The target is an integron gene cassette protein from Actinomycetes.

Target sequence: MTHEVLRGVAWPYPDGQFPQHLGIVVHRTVLEGEEPARLVTHWDDGDWTMADGVNDPNGNAALVCVEHMVAMDDTLAPLATMPPGTQAWRWKSSDPWTIEPHEIEAQA

Starting nanobody, numbered sequentially along the chain: QLQLVESGGGLVQAGGSMRLSCAASGSWNQIKRGWHRQAPGKQRELVAAIQSHTHYIDDSVKGRFTISRDNTKNTVYLQMNSLKVEDTAVYYCARNGPKHGTFQYWGQGTQVTVSS

The predicted pose of the binder on its target:
Amino acid sequence: MTHEVLRGVAWPYPDGQFPQHLGIVVHRTVLEGEEPARLVTHWDDGDWTMADGVNDPNGNAALVCVEHMVAMDDTLAPLATMPPGTQAWRWKSSDPWTIEPHEIEAQA
Amino acid sequence: QLQLVESGGGLVQAGGSMRLSCAASGSWNQIKRGWHRQAPGKQRELVAAIQSHTHYIDDSVKGRFTISRDNTKNTVYLQMNSLKVEDTAVYYCARNGPKHGTFQYWGQGTQVTVSS
């Protein structure tokens, strides 16, 4: 069955869980299982992105439902409580997430 | 454009030591810097990386390589001890992009050759 991917869902989410069909932009290396997720960003505008944290995706990403990614890696489920403007990162899939404010580098 | 300036490569005998240096501008606290290497016929691989108060060392070099930084010189170092022939590769310094924590800026690379 085909279903729509949701955007713009208001945070906080009920019960601290990702909404069904919530959209997340995932770099292909993570989506295809070549690398674990190492960097997850909840942007100020409410969008979510997920990357392997080590490879330059060079524009190679896809919009998928977040439940698909949680099914692949259940360590993602608790990140639903991350407010907009934060990121979670780790060096290895076996490491706990480090959660911090997401900052954009200031230009001189 | 951001510039990554690498130094320190060359020829060294197995069992020897070498230190690579990478200078770059920027003092942003979310800057991730790392060392990748690419041996002939192989894919580029992450060797070590540093961000904030924590670092990554690949299992293949754990106990032999260390990564550190000197914030007064905006320089990251890769100290390589007990070098093996299989460590022979071009070593690249890399840094994350301004909005994303993935490596987007790359140096030209420095050759490290370990002879037996």

All structures and binding outcomes described here are computed predictions, and none has been tested by experiment.

## Step 1: N96F

Predicted affinity after N96F stands below that of the starting design, which remains the current lead. Binder Asn96, in CDR3, has no persistent contact with the target, and the Phe96 variant cannot be placed reliably. The contacts therefore do not explain the loss.

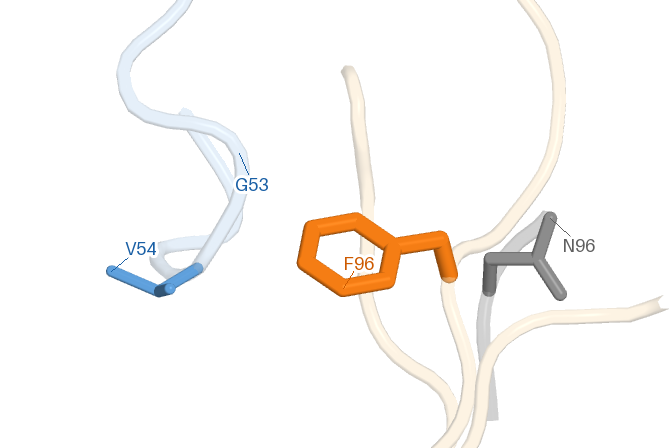
N96F is overlaid on the earlier pose near target Gly53 and Val54, with the old side chain gray, the new one orange and target residues blue. Dashes in these pictures mark polar contacts in a single prediction; only those that persist from model to model count as bonds in the text.

## Step 2: Q51F

Given Q51F, the model expects diminished binding. In the current lead, Gln51 of CDR2 rests against target Trp89 and Trp91. Although phenylalanine might seem suited to these aromatic neighbors, no dependable binding mode emerges, suggesting that a nonpolar ring alone is insufficient here.

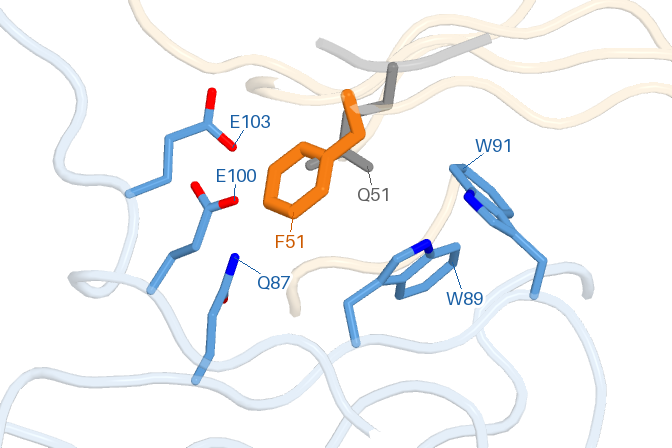
Q51F is shown with target Gln87, Trp89, Trp91, Glu100 and Glu103.

## Step 3: T54Q/K99Q

The binder with T54Q/K99Q is expected to bind less avidly than the current lead. Thr54 in CDR2 hydrogen-bonds to target Trp91, while Lys99 in CDR3 lies against target Ile104 and makes a backbone hydrogen bond to His102. The variant's placement is uncertain, and neither replacement can be blamed individually.

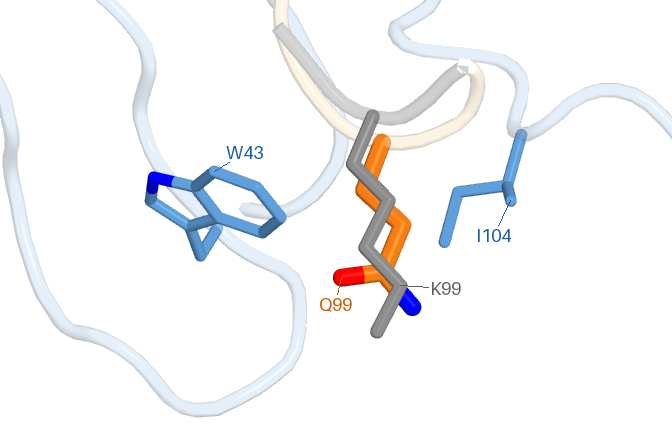
K99Q is shown with target Trp43 and Ile104.

## Step 4: Q51Y

With Q51Y applied, predicted binding is enhanced, and the replacement is carried forward. Tyr51 preserves the glutamine's packing against target Trp89 and Trp91 and also reaches Glu100, adding packing and a hydrogen bond. Elsewhere, binder His36 gains a hydrogen bond to the backbone of target Val54. Since phenylalanine fares worse than glutamine, the tyrosine hydroxyl probably makes the difference by giving the nearby carboxylate a partner.

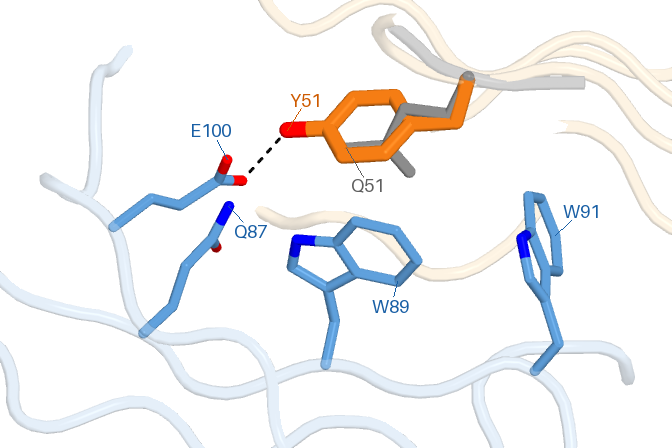
Q51Y is shown with target Gln87, Trp89, Trp91 and Glu100.

## Step 5: Q30D

Per the model, binding after Q30D moves sharply downward relative to the current lead. Gln30, in CDR1, hydrogen-bonds to the backbone of target Pro101 and Glu103 and lies against the latter. No reliable complex is obtained with Asp30. Aspartate is shorter and lacks an amide donor, and its charge may be repelled by target Glu100 and Glu103.

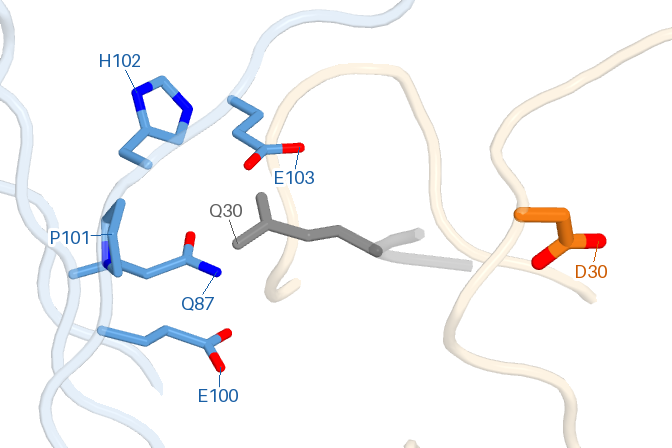
Q30D is overlaid on the earlier pose beside target Glu100, Pro101, His102 and Glu103.

## Step 6: Q30R

Computed affinity after Q30R stands below that of the current lead. Arg30 forms salt bridges with target Glu100 and Glu103 and still packs against Glu103, while binder His100 gains contact with target Trp43. However, the glutamine's hydrogen bonds to the target backbone disappear. Complementary charge apparently does not make up for a well-positioned amide.

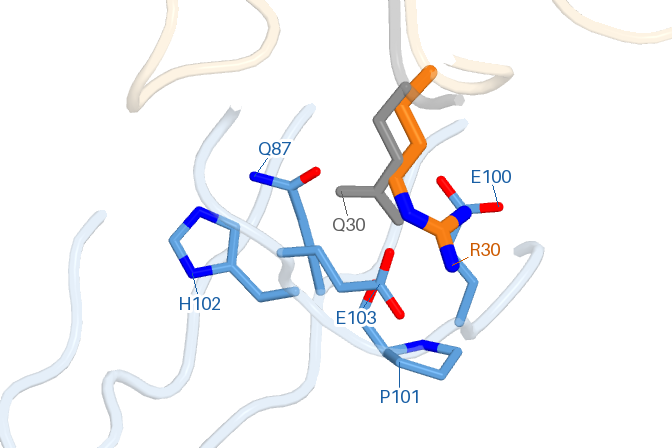
Q30R is shown with target Glu100, Pro101, His102 and Glu103.

## Step 7: Q30K/K32Y

Given Q30K/K32Y, the model expects greatly diminished binding. Besides Gln30, this step removes a second CDR1 side chain, Lys32, which hydrogen-bonds to the backbone of target Gly53 and leans on Trp91. The variant has no well-defined binding mode. Losing both links to the target backbone is a plausible cause, but their contributions cannot be separated.

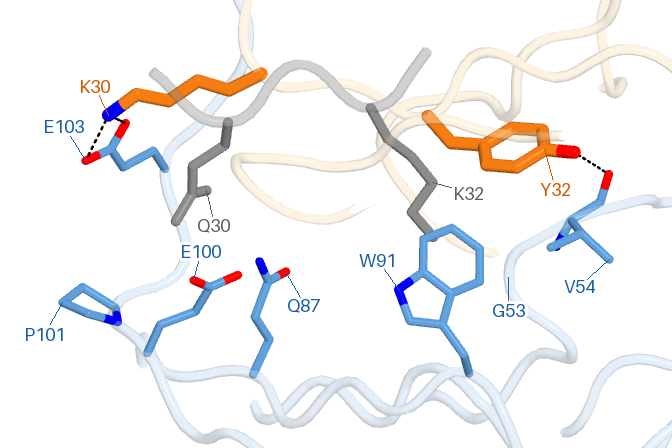
Q30K/K32Y is shown with target Gly53, Trp91, Glu100, Pro101 and Glu103.

## Step 8: T102Y

The binder with T102Y is predicted to bind more avidly than the current lead and takes its place. Thr102 in CDR3 contacts only target Gly53, whereas Tyr102 lies along Val54, Asn55, Asp56 and Pro57. The broad ring probably covers this loop more effectively.

Binder Phe103 also gains a main-chain hydrogen bond with target Val54, as binder His36 loses its own bond to that residue. Binder Lys32 and Lys99 pick up packing against target Trp89 and Ile104, respectively.

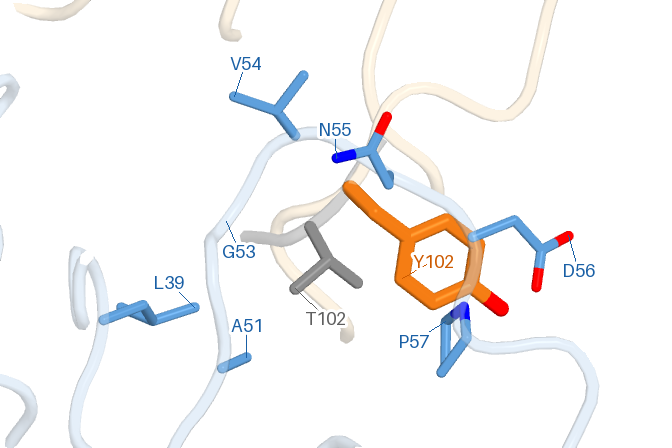
T102Y is shown with the target loop from Gly53 to Pro57.

## Step 9: Y51N/H100V

With Y51N/H100V applied, modelled binding is strongly reduced. In the current lead, Tyr51 spans target Trp89, Trp91 and Glu100, and His100 of CDR3 rests on target Trp43. Both rings give way to smaller side chains that may fall short of these partners. The variant cannot be positioned with confidence, and the share of each replacement is unknown.

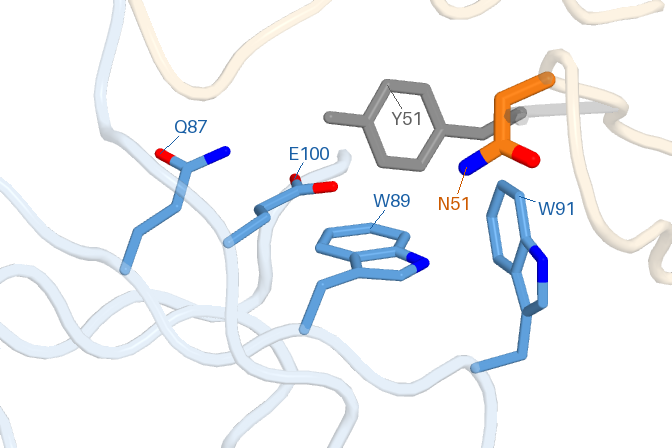
Y51N is overlaid on the earlier pose near target Gln87, Trp89, Trp91 and Glu100.

## Step 10: K32I

Per the model, binding after K32I drops steeply relative to the current lead. Lys32 packs against target Trp89 and Trp91 while hydrogen-bonding to the Gly53 backbone. The Ile32 variant yields no trustworthy arrangement. The site seems to favor a long, flexible chain with a donor at its tip, which branched, nonpolar isoleucine cannot supply.

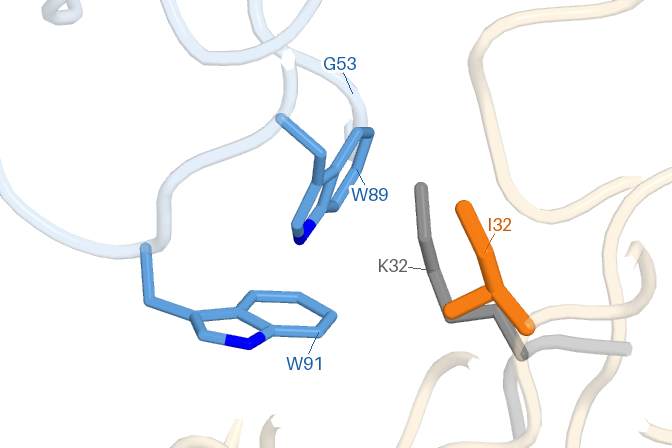
K32I is shown with target Gly53, Trp89 and Trp91.

## Step 11: N29R/T54F

Predicted affinity after N29R/T54F stands far below that of the current lead. Position 29 in CDR1 only grazes target Glu103, before and after. Phe54 trades the threonine's hydrogen bond to target Trp91 for packing against Arg38, Leu39, Gly53 and Trp91.

The binder also shifts: its Gln30 loses the bond to the target Glu103 backbone, and its Lys32 loses both the bond to Gly53 and the packing against Trp91. The bulky ring may displace the binder, although it is not tested alone.

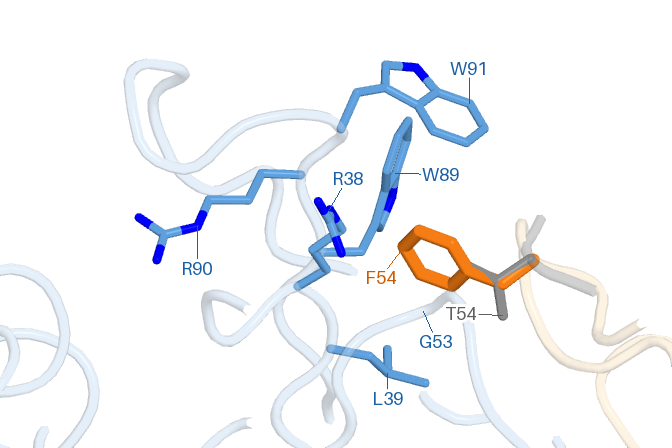
T54F is shown near target Arg38, Leu39, Gly53 and Trp91, with the old binder overlaid on the new pose.

## Step 12: T54S/H55T

Given T54S/H55T, the model expects improved binding, and both CDR2 replacements are retained. Ser54 keeps the hydrogen bond to target Trp91, adds a backbone hydrogen bond to it and packs against Trp89, which binder Lys32 no longer does. Position 55 only brushes target Trp91 as either histidine or threonine. Keeping the hydroxyl at 54 while shedding a methyl group may allow a closer fit, but a contribution from Thr55 cannot be excluded.

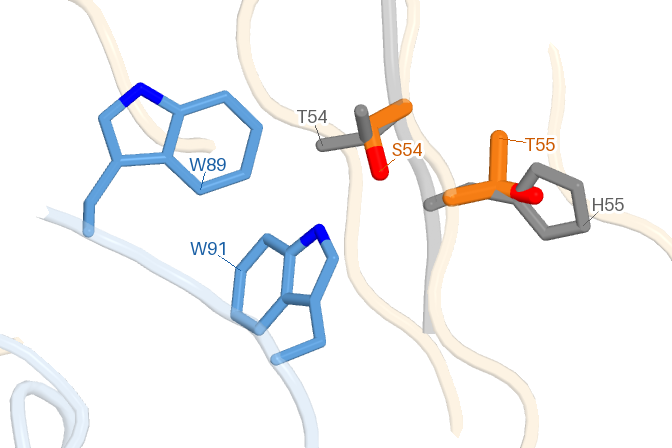
T54S/H55T is shown with target Trp89 and Trp91.

## Step 13: Q30T/H100R

The binder with Q30T/H100R is expected to bind far less avidly than the current lead. By now Gln30 hydrogen-bonds to target Glu100 as well as the Pro101 and Glu103 backbone, whereas the shorter Thr30 scarcely reaches Glu103. Arg100 gives up the histidine's packing against target Trp43 and finds no lasting partner. Binder Trp28 also loses contact with target Ile104. A new hydrogen bond from binder Tyr51 to target Gln87 evidently does not offset the combined losses.

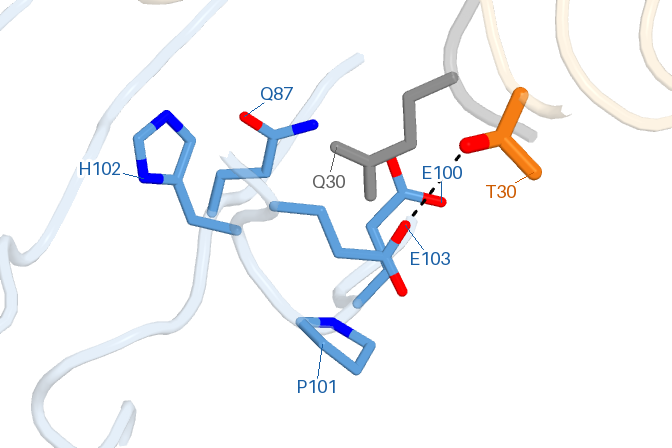
Q30T is shown with target Gln87, Glu100, Pro101 and Glu103.

## Step 14: Q30G/Y102N

With Q30G/Y102N applied, predicted binding is severely reduced. Glycine eliminates the hydrogen-bonding side chain of Gln30, and asparagine removes the ring that covers target Val54 through Pro57. No convincing complex results, and either replacement or both could be responsible.

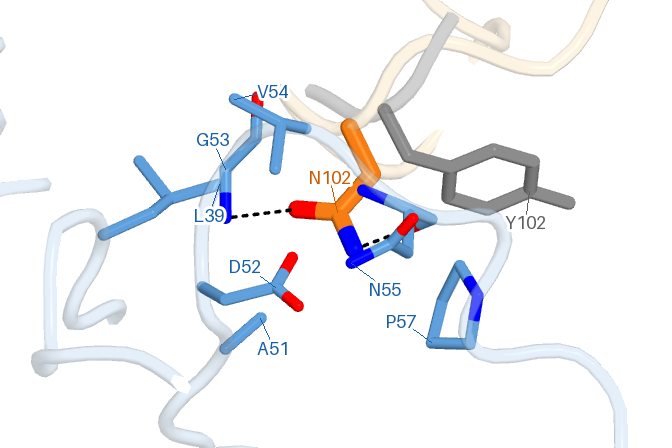
Y102N is shown with target Gly53, Val54, Asn55 and Pro57.

## Step 15: P98I

Per the model, binding after P98I falls far below that of the current lead. Pro98 in CDR3 shares a main-chain hydrogen bond with target Glu105, while Ile98 merely packs against that residue. Proline restricts backbone geometry and may hold the loop in the shape this bond requires.

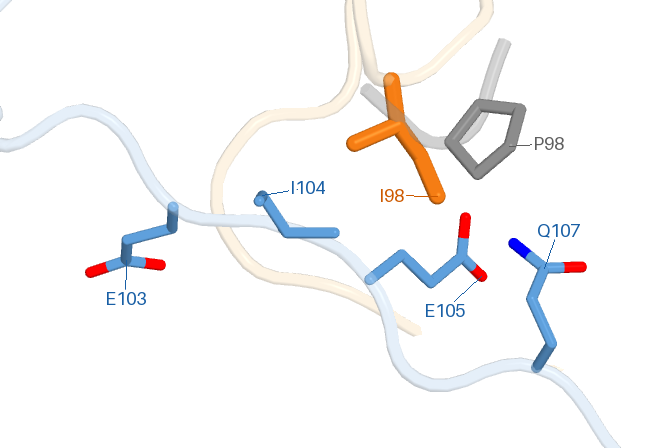
P98I is shown with target Glu103, Ile104, Glu105 and Gln107.

## Step 16: S52R/Q104L

Computed affinity after S52R/Q104L stands above that of the current lead, and the pair is carried forward. Ser52 in CDR2 makes only glancing contact with target Trp89, whereas Arg52 lies against that ring and forms a salt bridge with Glu100. In CDR3, Gln104 has no stable target partner, and Leu104 just skims target Asp56. Binder Lys99 also gains packing against target Trp43. Arginine suits a site that is both aromatic and acidic, but its effect is not isolated from that of the leucine.

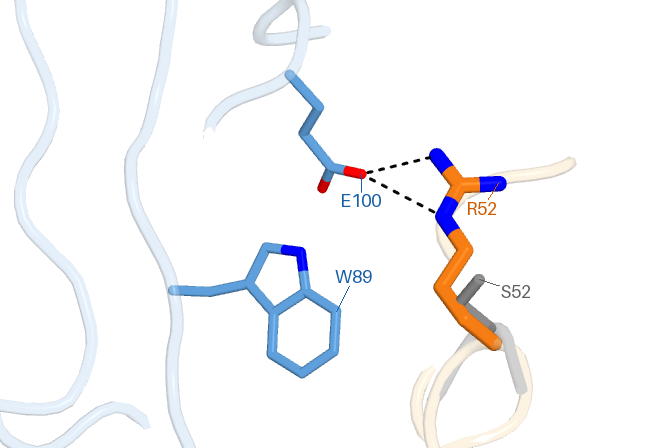
S52R is shown with target Trp89 and Glu100.

## Step 17: Y51R/K99I

Given Y51R/K99I, the model expects much weaker binding, so the current lead is kept. Binder Tyr51 engages target Trp89, Trp91 and Glu100, while binder Lys99 contacts target Trp43 and Ile104 and makes a backbone hydrogen bond to His102. Arg51 could in principle pair with Glu100, yet the variant has no reliable placement. The loss cannot be assigned to either replacement alone.

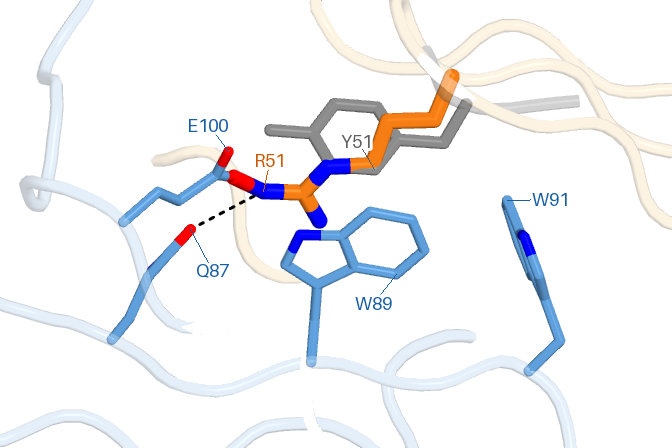
Y51R is shown with target Gln87, Trp89, Trp91 and Glu100.

## Final design

The best design overall comes from step 16 and carries Q51Y/S52R/T54S/H55T/T102Y/Q104L. Its interface is modelled with confidence, and its predicted binding is far better than that of the starting nanobody.

Final sequence: QLQLVESGGGLVQAGGSMRLSCAASGSWNQIKRGWHRQAPGKQRELVAAIYRHSTYIDDSVKGRFTISRDNTKNTVYLQMNSLKVEDTAVYYCARNGPKHGYFLYWGQGTQVTVSS

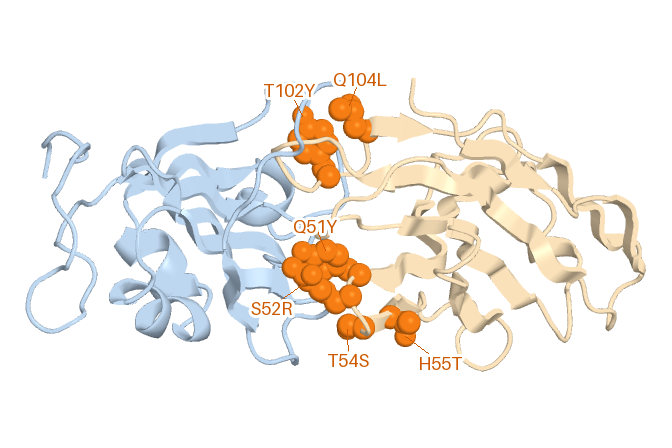
The final complex is shown with the target pale blue, the binder pale orange and the side chains that differ from the start as orange spheres.

## What the target favors

Around target Trp89, Trp91 and Glu100, the predictions favor CDR2 side chains that combine packing with a polar interaction. Tyrosine at 51 is the clearest case. Arginine at 52 and serine at 54 fit the same pattern, though each is supported only as part of a pair.

Along target Glu100 to Glu105, hydrogen bonds to the backbone appear central. The favored binder has a glutamine amide at 30 and proline at 98, accompanied by packing from its Trp28 and a salt bridge from its Arg95, neither of which is varied. Binder Lys99 and His100 cover target Trp43. For the target loop from Gly53 to Pro57, the predictions favor a long donor, lysine, at binder position 32 and a broad tyrosine ring at 102, with the Phe103 backbone bonded to target Val54.

The predictions disfavor trading Gln30 for a charged residue, even one that forms salt bridges, and placing phenylalanine at 51 or 96 or isoleucine at 32 or 98. Larger residues at 54 and changes at 99 or 100 also fare poorly, although only paired replacements test them. Added contacts appear most useful when the CDR1 and CDR3 hydrogen bonds to the target backbone stay intact.